Designing a minibinder against a RelE/ParE family toxin

The target is a type II toxin-antitoxin system RelE/ParE family toxin from Opitutaceae.

Target sequence: MGRLQSRQNQTHQPCRAVSPGLVKTVKNQPVEALDIVAGDLQAAYSHYNTWHFDGEAFFQNLLDDALYQVQLNPEIFAPKYKHFRRVILHHSYYAAYYVIEPDVTTVVAILDQRQDPQRIQKTLNQREPLRHLAAKRRQSHS

Starting binder sequence: SELEEIYRELAVAISKEPDPELRKKLEEALPKLKGFEEKSEEEKLAISQEFIKIFKENNVPKIIINLVNLFIFIGQ

Co-folded model of the target and the binder:
């Protein structure tokens, strides 16, 4: 079970007053992953280890770079399907799908973009209950 | 192209390798990346596996490993 962690800079993020007619922005919050995402990672690692020396590490670097961007500004990518947003891993066919929650950004899937879009949507829908369960667990620990 | 730029960077890095036996192995493998995008999946995999073997059997500088991995990743 892998925990995805973003690099966290302690620097205070810019404070911005909410303007009339604008929705509050979400910036610089932690990125976490659902437990089921570990399986997505293993599938990607298996593919990359076939084609590349130390392919797991190479893929992890691409993922880390993408998730760092999401950590700094989760709203930079618009929703792709329902409330699910997507960041594409540079130089790959993989993307991370995530949901912005009040105090955390939750990665729900890491998927090969060459597959049928309807299959991707099915996966995201099936994982939504797991995201709510994880959110309930966070509330019970506060 | 991005692949052509990576190829050139790789050639420079290989030319700087001080171990002459390793340098020769890498110089012999490097041209197999020419036209990589147009090769069959089987040929691409065979070339990829050849580089993996060289990297497992030798102490290859990380810059060379990273450039080859990036090339194959993009050219796949």
């Amino acid at each position: 079970m892998g925990r995805l962690q973003s690099r966290q800079n302690q620097t205070h993020q810019p404070c911005r007053a909410v303007s009339p007619g604008l929705v509050k922005t979400v910036k610089n919050q932690p990125v976490e992953a659902l437990d089921i995402v570990a399986g997505d990672l293993q599938a990607a690692y298996s593919h990359y280890n076939t084609w590349h020396f130390d392919g797991e590490a190479f893929f992890q670097n691409l993922l880390d770079d993408a998730l760092y961007q999401v950590q700094l500004n989760p709203e930079i990518f618009a929703p792709k399907y329902k409330h699910f947003r997507r960041v594409i891993l540079h130089h790959s066919y993989y993307a991370a799908y995530y949901v912005i929650e009040p105090d955390v950004t939750t990665v729900v899937a890491i998927l090969d973009q060459r597959q049928d879009p309807q299959r991707i949507q099915k996966t995201l829908n099936q994982r939504e209950p797991l995201r709510h369960l994880a959110a309930k667990r966070r509330q019970s620990h506060s | 192209s991005e692949l052509e730029e990576i190829y050139r960077e790789l050639a420079v890095a290989i030319s700087k390798e001080p171990d002459p036996e390793l340098r020769k192995k890498l110089e012999e493998a490097l041209p197999k990346l020419k036209g990589f995008e147009e090769k069959s999946e089987e040929e691409k995999l065979a070339i990829s596996q050849e580089f993996i073997k060289i990297f497992k059997e030798n102490n290859v500088p990380k810059i060379i490993i990273n450039l080859v991995n990036l090339f194959i990743f993009i050219g796949q």

All structures and all changes in binding described here are computed predictions, and none has been checked by measurement.

The first step changes binder Gln76, a loop residue resting against target Trp51, to Leu. The mutation is predicted to be tolerated, with no real gain, so the starting design remains the running best. Leucine meets the same tryptophan, which suggests that either side chain can cover the ring in this setting.

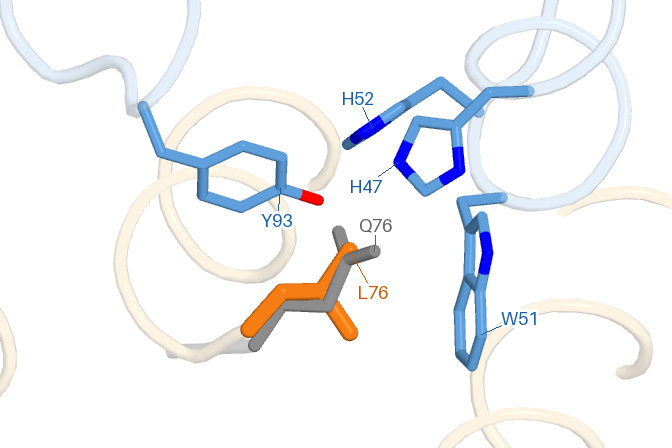
Gln76 to Leu near target Trp51 and Tyr93, with the old side chain gray, the new one orange and target residues blue. Only one of the repeated predictions is pictured each time, with dashes for its possible hydrogen bonds; only those that persist from model to model count as bonds in the text.

Step two changes Ile52 to His in the binder's third helix, where isoleucine packs against target His52 and Phe53. The variant comes out behind in the prediction and is dropped. It has no reliable modelled placement on the target. A flat, polar imidazole may be a poor substitute for branched hydrocarbon beside these rings.

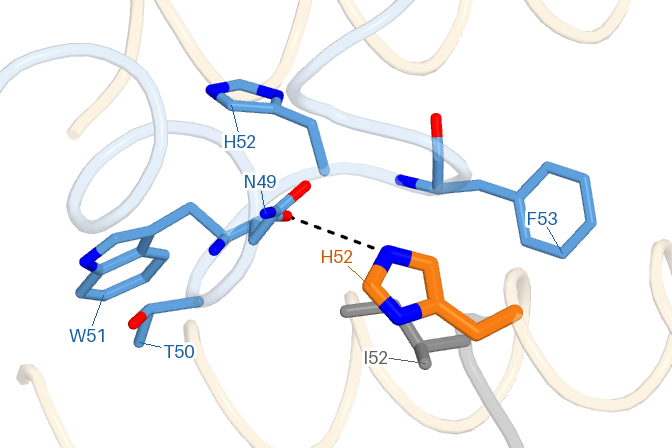
Binder Ile52 to His, with target Trp51, His52 and Phe53.

Binder Lys56, a turn further along that helix, lies against target Phe53, and step three changes it to Leu. The prediction is essentially unchanged, and lysine stays. Leucine also touches Phe53, so the contact probably depends on the hydrocarbon that both residues offer more than on lysine's charge.

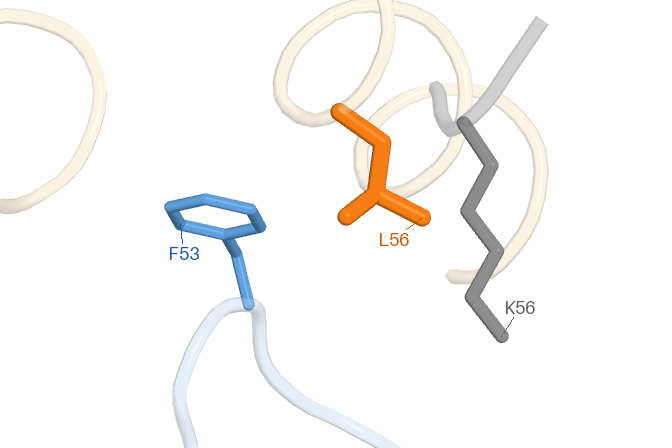
Lys56 to Leu beside target Phe53.

Step four alters the same contact with target Phe53 by changing Lys56 to Met. This is predicted to be tolerated, without displacing the running best. Methionine keeps the contact, although binder Asn69 loses touch with target Phe58, and binder Phe73 with target His52. Position 56 appears to accept several fairly long side chains.

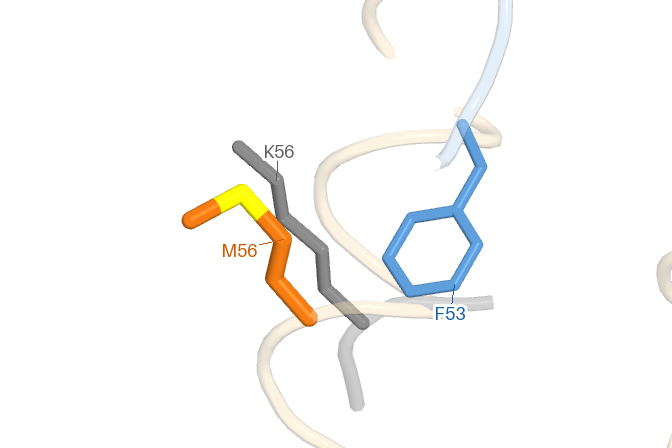
Lys56 to Met beside target Phe53.

In step five, Lys44 to Arg replaces a third-helix residue that leans on target Trp51. The two designs come out about level in the prediction, so lysine is retained. Arginine still meets Trp51, and binder Leu45 gains a contact with target Thr50. One long, positive side chain seems to serve as well as the other.

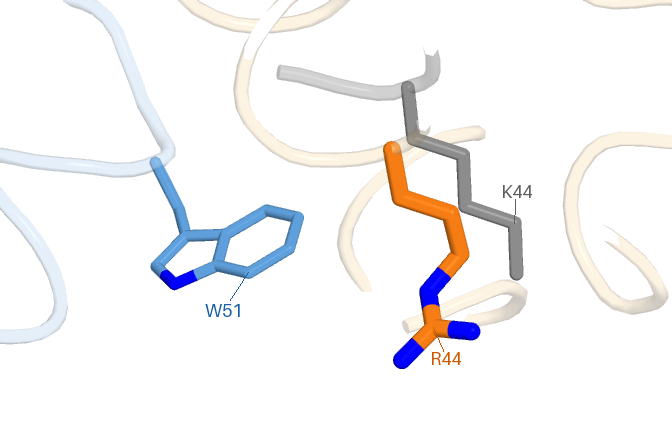
Lys44 to Arg next to target Trp51.

Step six combines Lys44 to Val, Ile52 to Val and Gln76 to Trp. The original lysine and glutamine touch target Trp51, while the isoleucine touches target His52 and Phe53. Together the mutations are predicted to be damaging, and none is kept. No dependable bound arrangement emerges. The valines may reach too little of the target, or the tryptophan may crowd it, but this step cannot separate those effects.

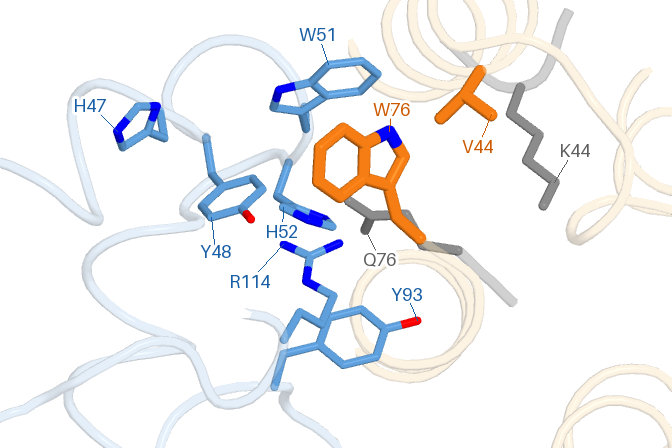
Gln76 to Trp and Lys44 to Val, with target residues including Trp51, His52 and Tyr93.

Step seven makes Phe55 to Tyr, Ile72 to Ser and Phe73 to Lys. Binder Phe55 contacts target Phe53. In the binder's fourth helix, Ile72 meets target His52, and Phe73 spreads across target Tyr48, His52, Phe58, Leu62, His91 and Ser92. The combination comes out behind in the prediction and is set aside. Its contacts are uncertain. All three mutations add polarity against a largely aromatic surface, a plausible cost that cannot be assigned to any one of them.

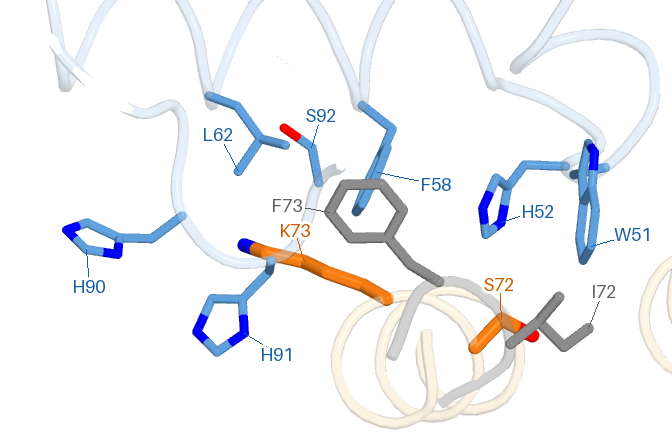
Phe73 to Lys and Ile72 to Ser near target His52, Phe58 and His91.

Step eight brings together Asn69 to Ser, Phe71 to Tyr and Phe73 to Ala, all in the fourth helix. Asn69 lies against target His52 and Phe58 and hydrogen bonds to the backbone of target Phe53. Phe71 has no steady target contact, and Phe73 covers the broad patch just described. The set is predicted to be advantageous and becomes the running best. Ser69 keeps the packing but loses the hydrogen bond, Tyr71 still makes no lasting contact, and Ala73 touches only target Phe58. The shrinking contacts do not explain the gain. Removing a bulky ring might let the helix settle more comfortably, though no single mutation can be credited here.

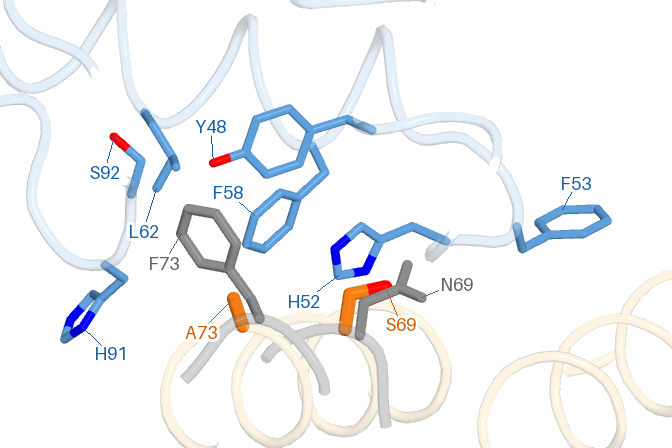
Phe73 to Ala and Asn69 to Ser among target His52, Phe53, Phe58 and His91.

On this new background, step nine makes Ile52 to Val alone, shortening the binder side chain that meets target His52 and Phe53. The variant comes out far behind in the prediction, and isoleucine stays. The complex can no longer be modelled with confidence. Valine is only one carbon smaller, so this result and the earlier histidine suggest that the site needs both the reach and the nonpolar shape of isoleucine.

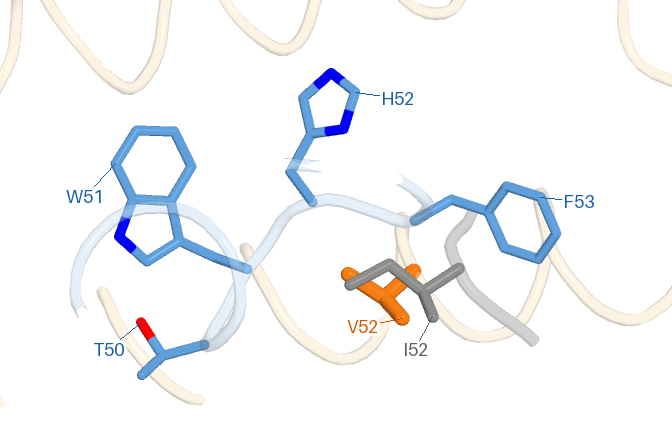
Binder Ile52 to Val, with target Trp51, His52 and Phe53.

In the running best, Ile74 of the fourth helix rests on target His91. Step ten changes Ile74 to Thr, which is predicted to be severely damaging and is discarded. Where this variant would sit is unclear. Threonine is branched like isoleucine but smaller and more polar, so it probably gives the histidine ring less nonpolar cover.

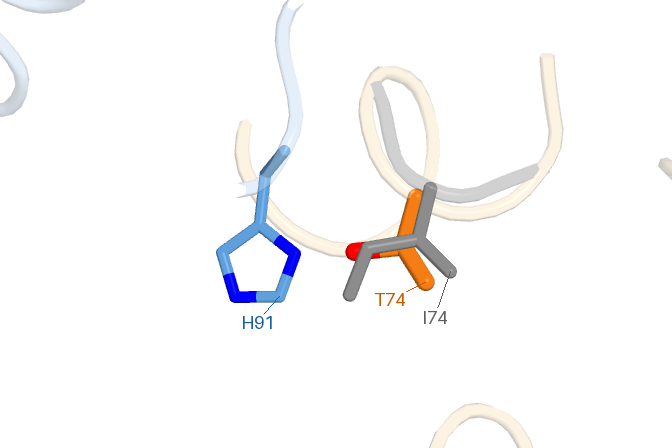
Ile74 to Thr near target His91, with the variant laid onto the earlier design's pose.

Step eleven changes Ala73, which touches target Phe58, to Leu. The prediction puts the variant behind, and alanine is kept. No trustworthy placement is found for it. Size alone is an incomplete explanation, because the starting design accommodates phenylalanine here. Leucine's forked shape may fit poorly where a methyl group or a flat ring can lie.

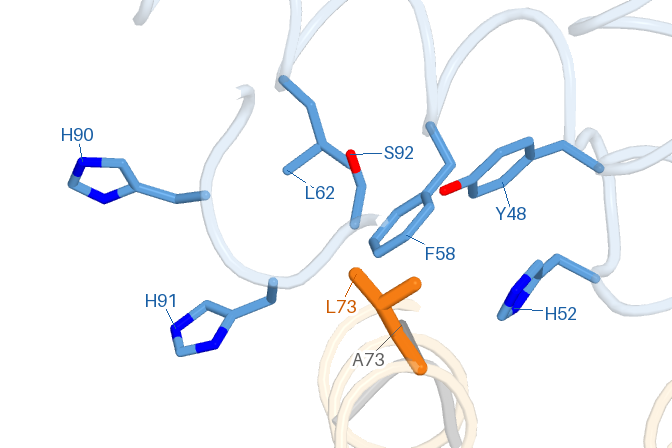
Ala73 to Leu among target Tyr48, Phe58, Leu62 and His91.

Binder Ser69 sits against target His52 and Phe58, and step twelve changes it to Phe. This is predicted to be strongly damaging and is not carried forward. The variant's contacts cannot be assigned reliably. Serine and asparagine both fit at this position, so a large ring probably overfills a space suited to a compact polar group.

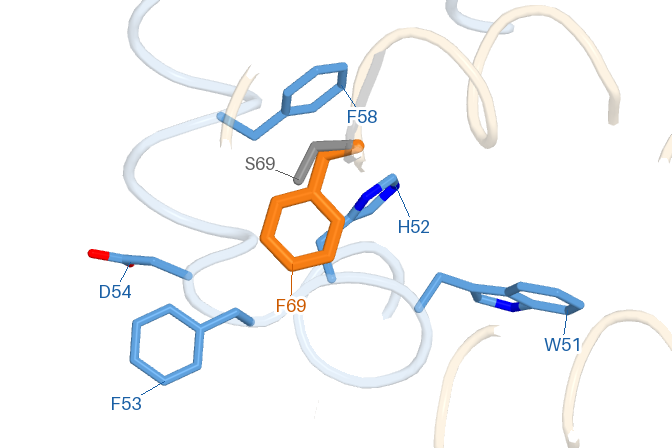
Ser69 to Phe near target His52, Phe53 and Phe58, with the variant laid onto the earlier design's pose.

Step thirteen makes Gln76 to Leu on the current background, where the glutamine still touches target Trp51. The variant comes out ahead in the prediction and becomes the running best. Leu76 packs against Trp51, and its backbone now hydrogen bonds to target Tyr93. That bond is absent in step one, where the same mutation makes little difference. The mutations from step eight may position the chain end differently, an example of how a substitution's value can depend on its surroundings.

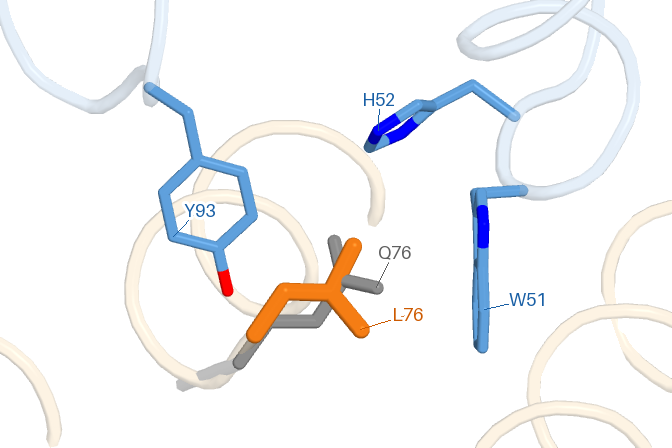
Gln76 to Leu, with target Trp51, His52 and Tyr93.

Step fourteen changes Glu2 to Asp in the binder's first helix, where the glutamate hydrogen bonds to target His91. The mutation is predicted to be damaging, so glutamate remains. Aspartate makes no consistent contact with the target. It carries the same charge but is one methylene shorter, which points to reach as the likely requirement.

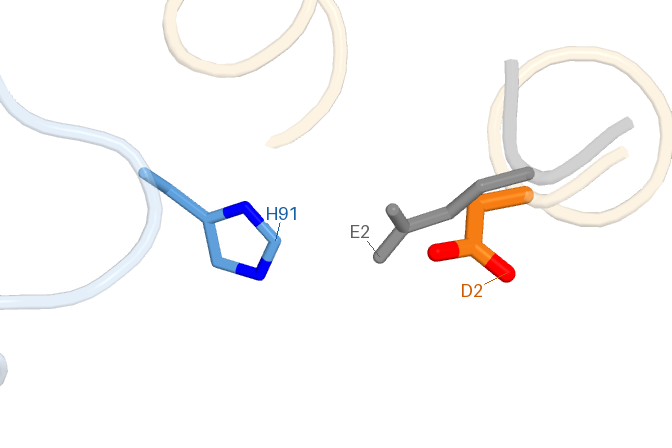
Glu2 to Asp near target His91.

Leu45 of the binder's third helix lies against target Trp51, and step fifteen changes it to Ile. The variant falls far behind in the prediction and is dropped. It yields no convincing model of the complex. The two residues are isomers, but isoleucine branches closer to the backbone, which may spoil the fit to the tryptophan or sit less easily in the helix.

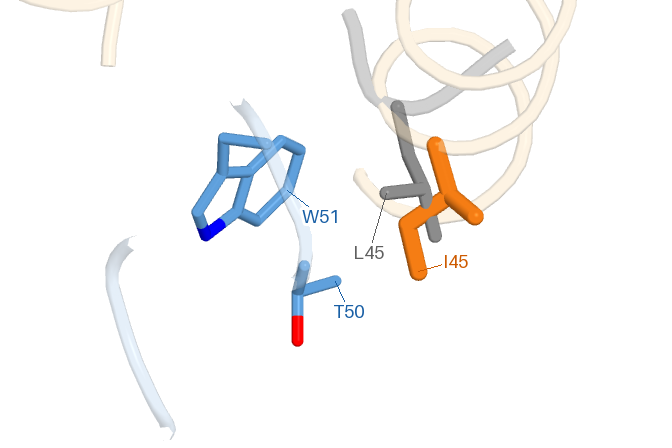
Leu45 to Ile beside target Thr50 and Trp51.

In step sixteen, Gln49 to Asn shortens a third-helix residue that hydrogen bonds to the backbone of target Thr50. This comes out behind in the prediction, leaving the running best unchanged. Asparagine only grazes Thr50. As at binder position 2, the functional group is preserved but seems to be held too far from its partner.

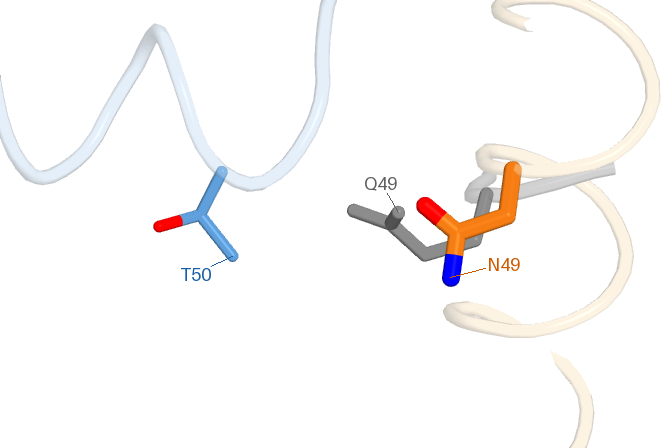
Binder Gln49 to Asn beside target Thr50.

Step seventeen changes Ser69, which packs against target His52 and Phe58, back to Asn. The mutation is predicted to be highly advantageous and gives a new running best. Asn69 keeps the packing, restores the hydrogen bond to the backbone of target Phe53, and bonds to target His52 through both its side chain and its backbone. Its amide apparently reaches partners that serine cannot, without the bulk of phenylalanine. This suggests that the gain in step eight comes in spite of the serine.

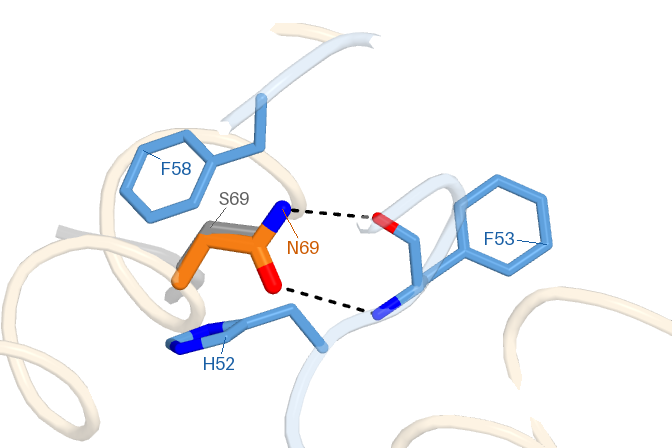
Ser69 to Asn, with target His52, Phe53 and Phe58.

Step eighteen combines Glu2 to Thr, Ile72 to His and Ile74 to Tyr. Glu2 hydrogen bonds to target His91, Ile74 packs against that same residue, and Ile72 touches target His52. The variant comes out far behind in the prediction and is rejected. Its position on the target is unresolved. Disturbing two partners of His91 is a plausible cause, in line with steps ten and fourteen, but the share of each mutation is unknown.

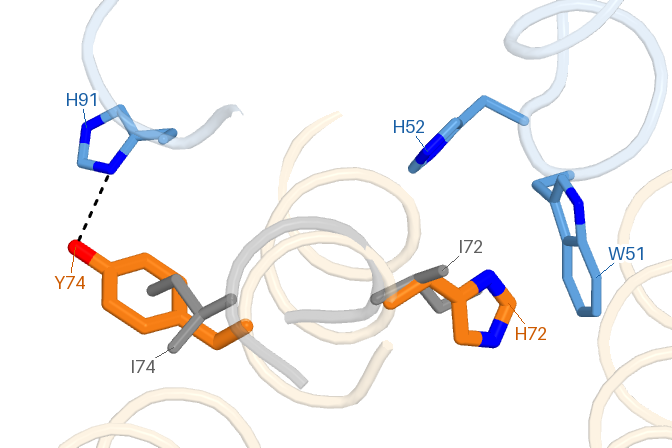
Ile74 to Tyr and Ile72 to His near target Trp51, His52 and His91.

The best design overall is the one from step seventeen. It differs from the start by Phe71 to Tyr, Phe73 to Ala and Gln76 to Leu, comes out far ahead of it in the prediction, and has a confidently modelled interface.

Final binder sequence: SELEEIYRELAVAISKEPDPELRKKLEEALPKLKGFEEKSEEEKLAISQEFIKIFKENNVPKIIINLVNLYIAIGL

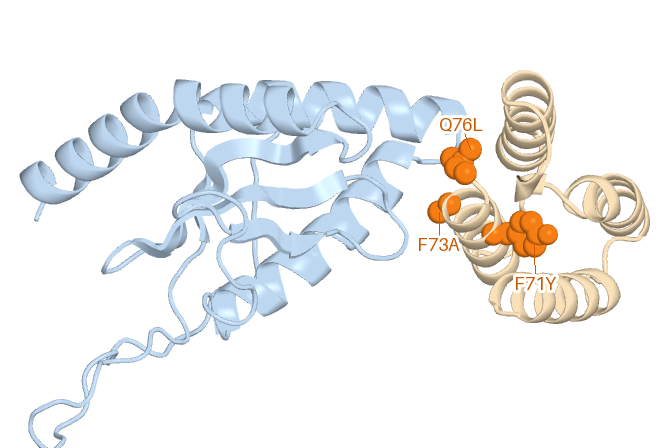
The whole final complex, with the target pale blue, the binder pale orange and the side chains that differ from the start as orange spheres.

The predictions favor a binder that closely covers target Trp51, His52 and Phe53 and also reaches Phe58 and His91. Binder Glu41, Lys44, Leu45, Ser48 and Leu76 surround the tryptophan. Binder Ile52 spans target residues 51 to 53, Ile72 meets target His52, and Phe55, Lys56 and Ile65 cover target Phe53. Nonpolar shape appears to matter most at binder Leu45, Ile52 and Ile74, whereas position 44 accepts lysine or arginine and position 56 accepts lysine, leucine or methionine. Alanine is favored at 73, although its gain over phenylalanine is never separated from that of Tyr71, and on that background leucine is favored at 76.

The favored polar side chains are those just long enough to form their hydrogen bonds: binder Asn69 to target His52 and the Phe53 backbone, Gln49 to the target Thr50 backbone, and Glu2 to target His91. The predictions argue against shortening any of these, placing a large ring at 69 or leucine at 73, moving the branch point at 45, or making the isoleucines at 52 and 74 smaller or more polar.